The target is a STAS/SEC14 domain-containing protein from unclassified Betaproteobacteria.

Target sequence: MSSAYDLVVEDGFIRVIYRGPQDFETTNNSIADAARLAKQAGVTSVLFDFTFADPKGYFAETVRHAERASALGMPLEFRIAFYSPSQFDAVDFMETVARNRGYTARAFSREEDAVKWLTGPA

Starting nanobody, numbered sequentially along the chain: QVQLVESGGGLVQAGGSLRLSCAASGSFSENSLAGWYRQAPGKQRELVAAITQSGSTNYADSVKGRFTISRDNAKNTVYLQMNSLKPGDTAVYYCNLRYIKNGRLSRYWGQGTQVTVSS

Every structure and every change in binding described here is a computed prediction, and none has been measured.

Could you tell me whether L105M, in round 1, improves the affinity of this binder for the target?

Prediction: Yes, affinity improves. Leu105, in the binder's CDR3, rests against the target's Val8 and Arg15, and methionine keeps the same partners. The contacts therefore leave the gain unexplained, although a flexible, unbranched side chain may settle more easily onto these strands. L105M is carried forward in the current lead.

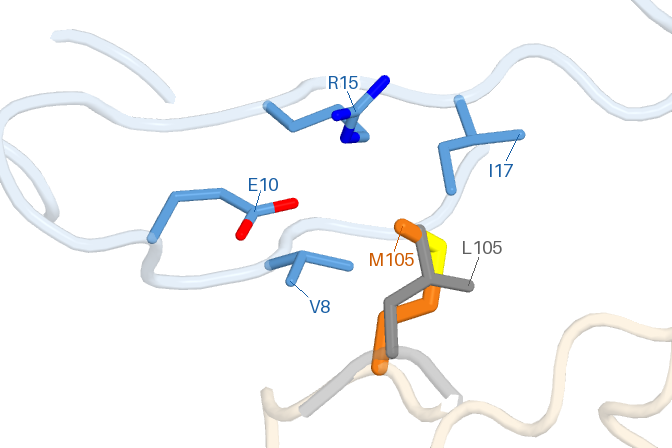
L105M is shown with target Val8, Glu10, Arg15 and Ile17, the old side chain in gray, the new one in orange and the target's residues in blue. In every panel, a dashed line is a polar contact in that particular model; a bond that most other predictions lack is treated as absent in the text.

In round 2, does the R107Y variant gain or lose affinity for the target?

Prediction: It loses affinity. Arg107, in CDR3, forms a salt bridge with the target's Glu111 while lying near the similarly charged target Arg15. Tyrosine removes that repulsion but offers Glu111 only a hydrogen bond. The charge pair seems to be worth more than the repulsion costs, and Arg107 stays.

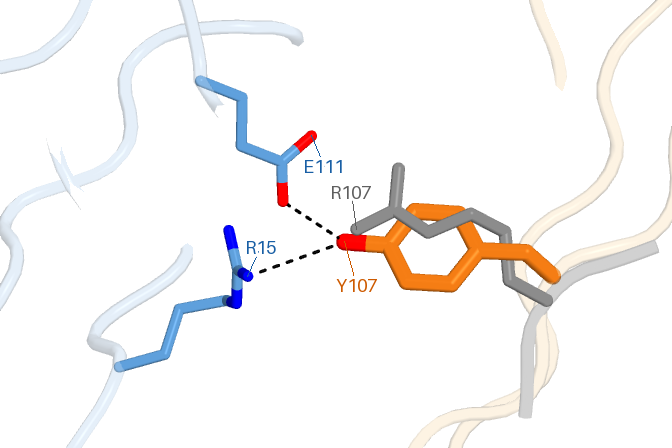
R107Y is shown with target Arg15 and Glu111.

Is binding to the target enhanced by the R98D variant of round 3?

Prediction: No, it is greatly diminished. Arg98, in CDR3, pairs with the target's Asp49, hydrogen-bonds to its Thr51 and leans on its Phe52. Aspartate might seem suited to the nearby target Arg15, yet the variant cannot be placed on the target with confidence. It probably falls short of the old partners and brings negative charge toward Asp49. The change is dropped.

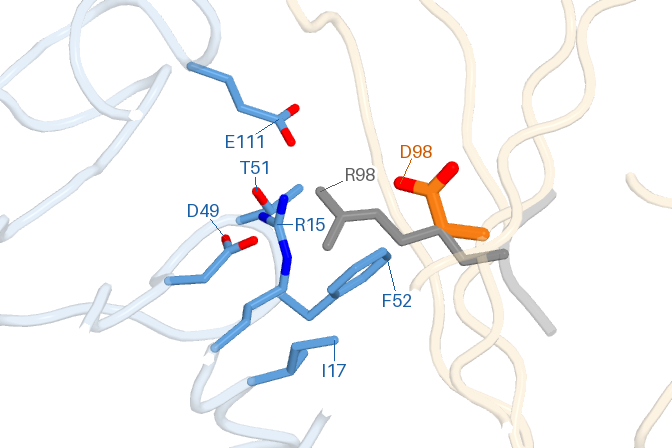
R98D, laid onto the earlier design's pose, is shown with target Arg15, Asp49, Thr51, Phe52 and Glu111.

In what direction, if any, would L33V move binding in round 4?

Prediction: Sharply downward. Leu33, in CDR1, lies against the target's Arg19 and Phe52. With valine, no reliable binding arrangement emerges. Valine is also hydrophobic but has one carbon fewer, so it may be too small to fill the space beside the aromatic ring. The current lead is unchanged.

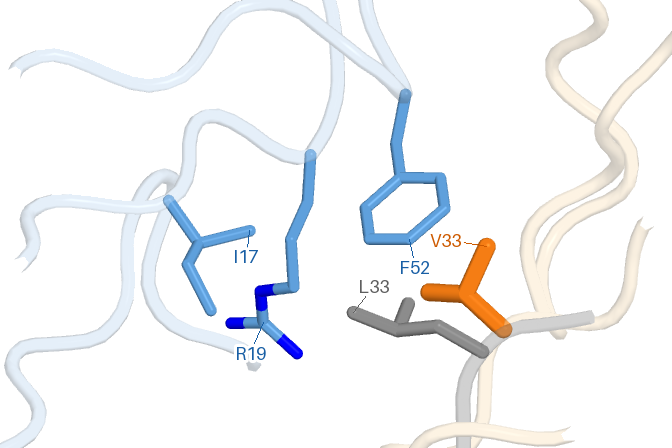
L33V is shown with target Ile17, Arg19 and Phe52.

Is T52L, in round 5, expected to be affinity-enhancing or affinity-reducing?

Prediction: Strongly reducing. The binder's Thr52, in CDR2, touches the target's Arg19 and Phe52, and so does leucine. The differences lie elsewhere: binder Leu47 and Arg98 lose their contacts with target Thr51, and binder Asn58 leaves Phe52, although Arg98 gains a salt bridge to target Glu111. A bulkier, wholly nonpolar side chain may fit poorly here and shift its neighbors. Leucine is not kept.

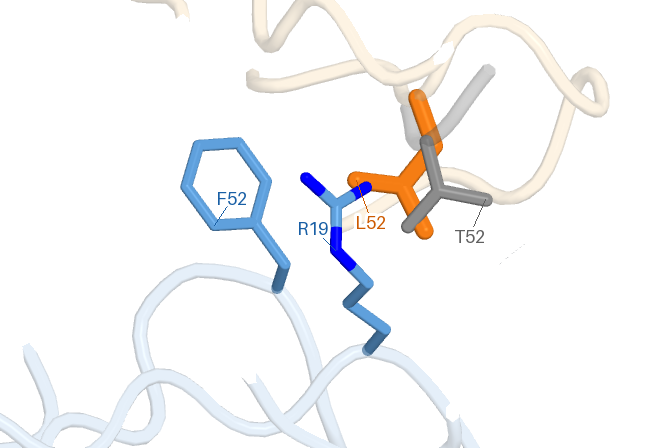
T52L is shown with target Arg19 and Phe52.

Is T52N, in round 6, likely to be harmful to binding?

Prediction: No, it is likely beneficial. Asparagine retains threonine's contact with the target's Phe52 and adds hydrogen bonds to the backbone of target Arg19 and Phe52. Next door, binder Gln53 gains hydrogen bonds to Arg19.

As with leucine, binder Arg98 gives up target Thr51 and gains Glu111, and binder Asn58 leaves Phe52, so those shifts cannot account for the opposite outcomes. The likelier advantage is a compact amide that can bond to the target's backbone. T52N joins the current lead.

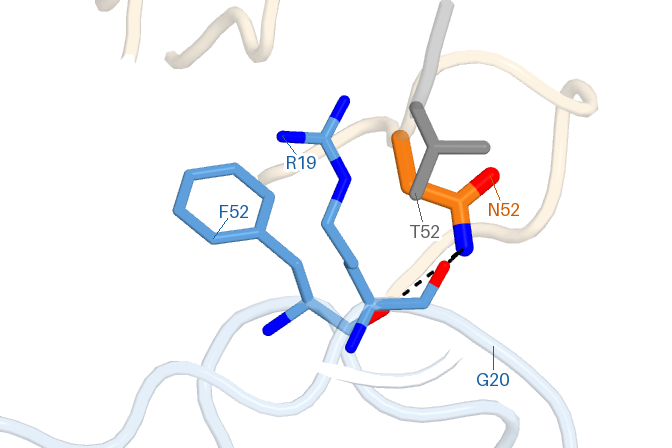
T52N is shown with target Arg19, Gly20 and Phe52.

Could you tell me whether L33I, in round 7, improves affinity for the target?

Prediction: Yes, affinity improves. Leucine touches the target's Arg19 and Phe52, whereas isoleucine contacts Ile17 and Phe52, a more fully hydrophobic pair. Isoleucine branches close to the backbone, as valine does, but retains leucine's volume, which suggests that this site needs enough bulk as well as a suitable shape.

The surroundings adjust too. Binder Asn31 moves its hydrogen bonding from target Arg19 to Asp6, and binder Ser56 and Asn58 settle against target Phe52 and Thr51, respectively. Binder Asn52 loses its bond to the Phe52 backbone, and Gln53 loses its bond to the Arg19 backbone. L33I is carried forward.

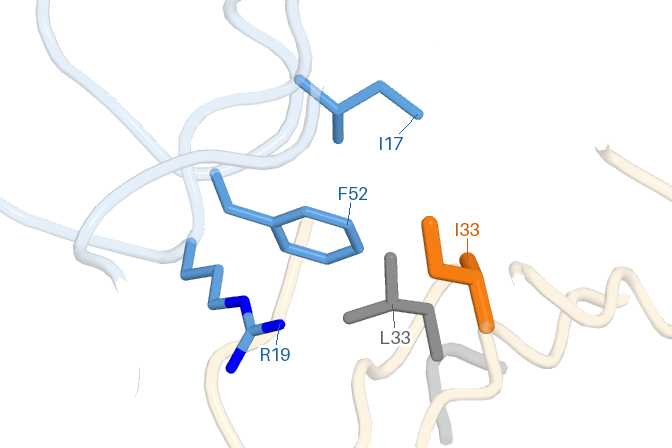
L33I is shown with target Ile17, Arg19 and Phe52.

In round 8, does the S54R variant gain or lose affinity?

Prediction: Neither; affinity is about the same. Ser54, in CDR2, only grazes the target's Arg19. Arginine lies along that residue and hydrogen-bonds to the backbone of target Ser3, but it also puts two positive charges close together. These effects may cancel, and Ser54 stays.

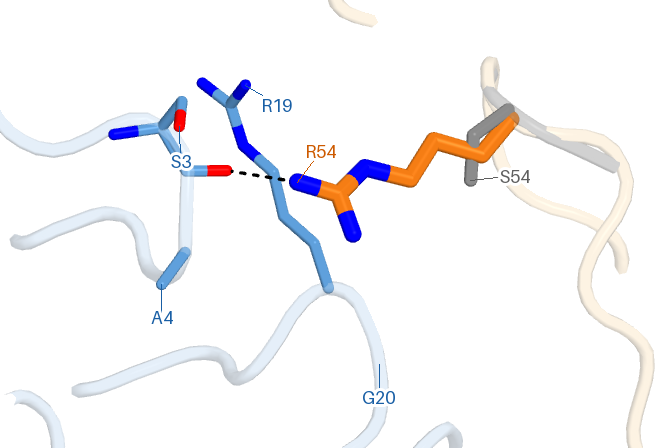
S54R is shown with target Ser3, Ala4, Arg19 and Gly20.

Is binding enhanced by the G103W variant of round 9?

Prediction: No, it is essentially unaltered. Gly103, in CDR3, makes a backbone-to-backbone hydrogen bond with the target's Val9. Tryptophan preserves it and adds packing against target Met1, Leu7 and Leu37. It is unclear why the extra contact brings no benefit, but the backbone bond that both residues share may be what matters. Glycine is retained.

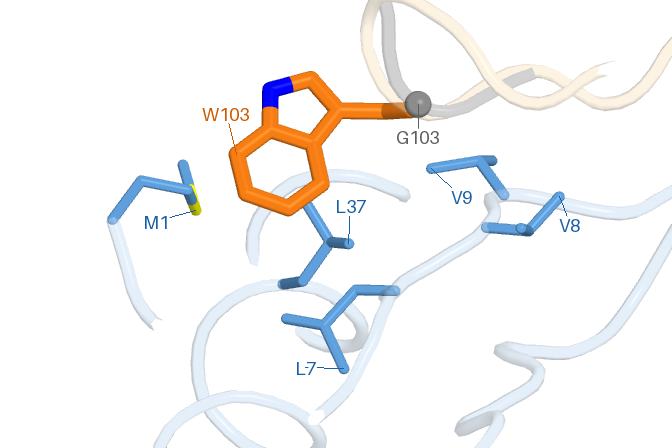
G103W is shown with target Met1, Leu7, Val8, Val9 and Leu37.

Which way, if at all, would S56G move binding in round 10?

Prediction: Neither way; it stays roughly put. Ser56, in CDR2, hydrogen-bonds to the backbone of target Arg19 and rests on target Phe52. Glycine gives up the bond and merely brushes the ring. Those contacts appear dispensable, perhaps because binder Asn52 engages the same residues. The current lead keeps serine.

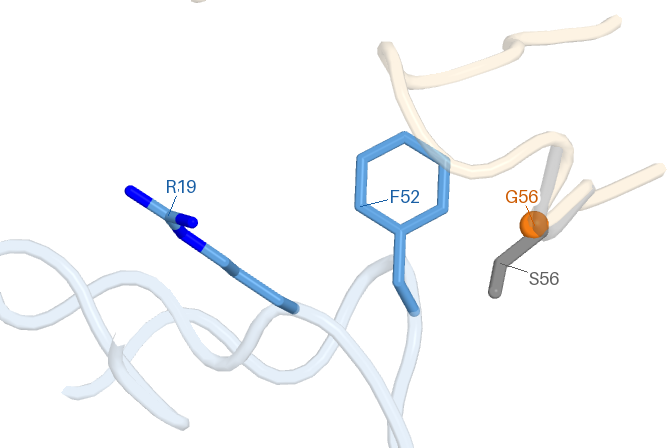
S56G is shown with target Arg19 and Phe52.

Is I100N, in round 11, expected to enhance or reduce affinity?

Prediction: It is expected to reduce it. Ile100, in CDR3, sits against the target's Asp6 and Val8, while asparagine makes only glancing contact with Asp6, Leu7 and Val8. A polar amide is probably a poor substitute for a hydrocarbon side chain covering this strand. Ile100 stays.

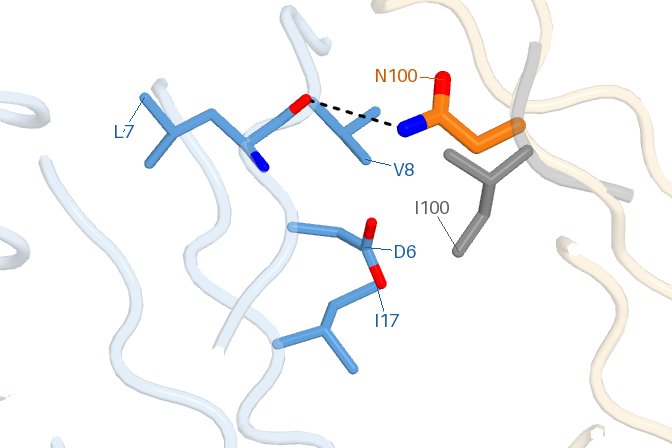
I100N is shown with target Asp6, Leu7, Val8 and Ile17.

Is Y59L, in round 12, likely to be harmful to binding?

Prediction: No, it is likely neutral. Tyr59, in CDR2, only just reaches the target's Ser86, and the same is true of leucine. At the rim of the interface, the aromatic ring seems to have little to contribute. The change is not adopted.

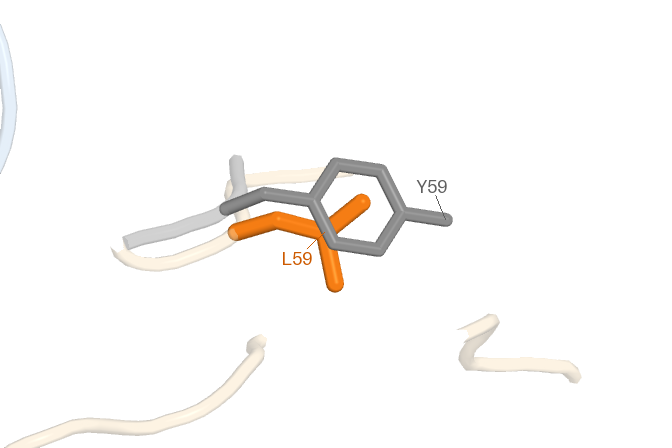
Y59L is shown, with no target residue close enough to be drawn.

Could you tell me whether N52R, in round 13, improves affinity for the target?

Prediction: No, affinity drops steeply. The binder's Asn52 hydrogen-bonds to the backbone of target Arg19 and nestles against target Phe52. With arginine, the complex has no dependable modelled arrangement. A long, positive side chain probably crowds the site and repels Arg19. Together with the leucine result, this points to a position that needs a compact polar residue, and Asn52 stays.

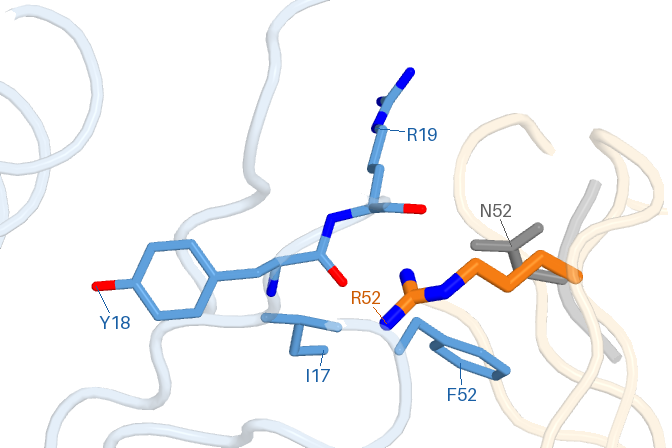
N52R, laid onto the earlier design's pose, is shown with target Ile17, Tyr18, Arg19 and Phe52.

In round 14, does the Y59F variant gain or lose affinity?

Prediction: Neither; affinity is essentially unchanged. Phenylalanine lacks the hydroxyl of binder Tyr59 and has the same faint contact with target Ser86. Given the leucine result, neither hydroxyl nor ring appears important here. Tyrosine remains.

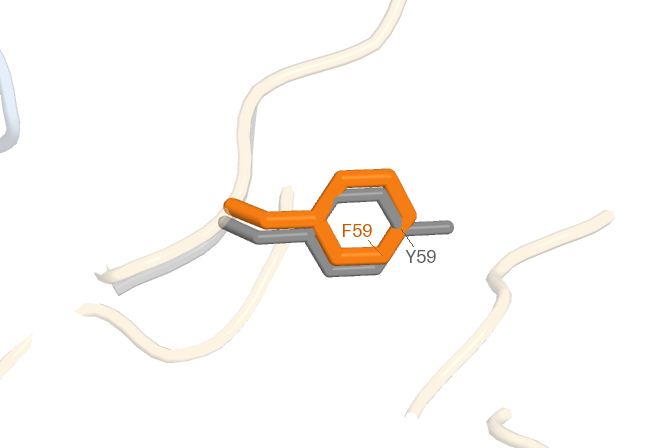
Y59F is shown, with no target residue near enough to appear.

Is binding enhanced by R98D when it is made on the current lead in round 15?

Prediction: No, it is greatly diminished again. Binder Arg98 now pairs with the target's Glu111, still close to target Arg15. Aspartate holds no lasting contact with the target, and the damage spreads: binder Ile33 loses target Ile17, Ile100 loses Val8, and Arg107 loses its salt bridge, now with Glu10. Arg98 has an acidic partner in both settings, which suggests that its charge and reach help anchor the binder. It is retained.

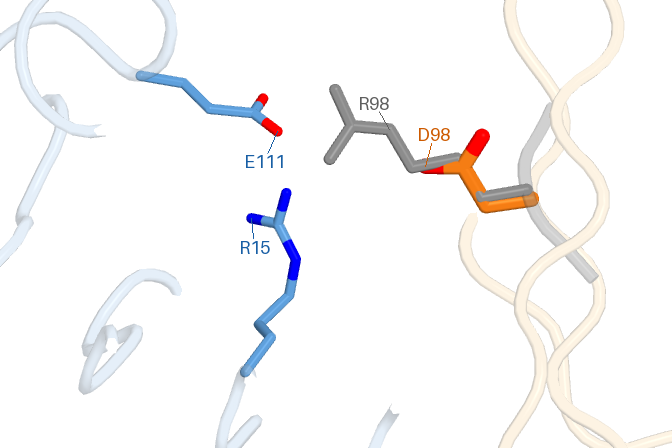
R98D is shown with target Arg15 and Glu111.

The best design overall carries L33I+T52N+L105M. It is predicted to bind far better than the starting nanobody, and its interface is modelled with confidence.

Final sequence: QVQLVESGGGLVQAGGSLRLSCAASGSFSENSIAGWYRQAPGKQRELVAAINQSGSTNYADSVKGRFTISRDNAKNTVYLQMNSLKPGDTAVYYCNLRYIKNGRMSRYWGQGTQVTVSS

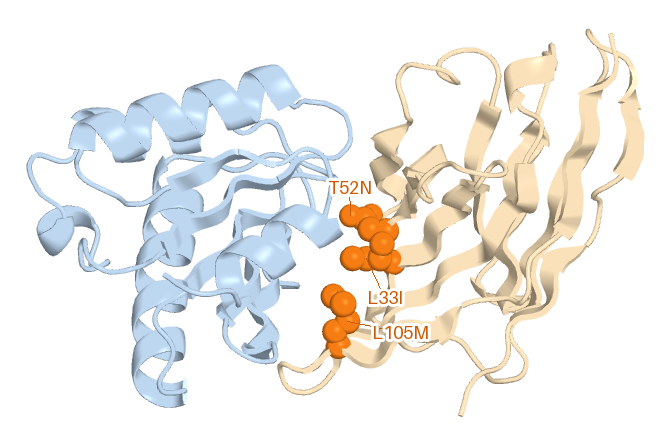
The whole final complex is shown with the target in pale blue, the binder in pale orange and the side chains that differ from the start as orange spheres.

For this target, the predictions favor well-fitted hydrophobic side chains on the nonpolar patches: isoleucine at binder position 33 against target Ile17 and Phe52, and isoleucine at 100 and methionine at 105 over target Val8. They favor a compact hydrogen-bonding residue at binder position 52, with asparagine the best tried, facing the target's Arg19 backbone. They also favor arginine at binder positions 98 and 107, paired with target Glu111 and Glu10 in the final model, despite the nearby target Arg15.

The predictions argue against shrinking binder position 33 to valine, placing leucine or arginine at 52, making 100 polar, reversing the charge at 98 or trading the charge at 107 for tyrosine. The changes tried at 54, 56, 59 and 103 make little predicted difference even when they add contacts, so fit and chemistry at the central positions appear to matter more than extra contact at the edges.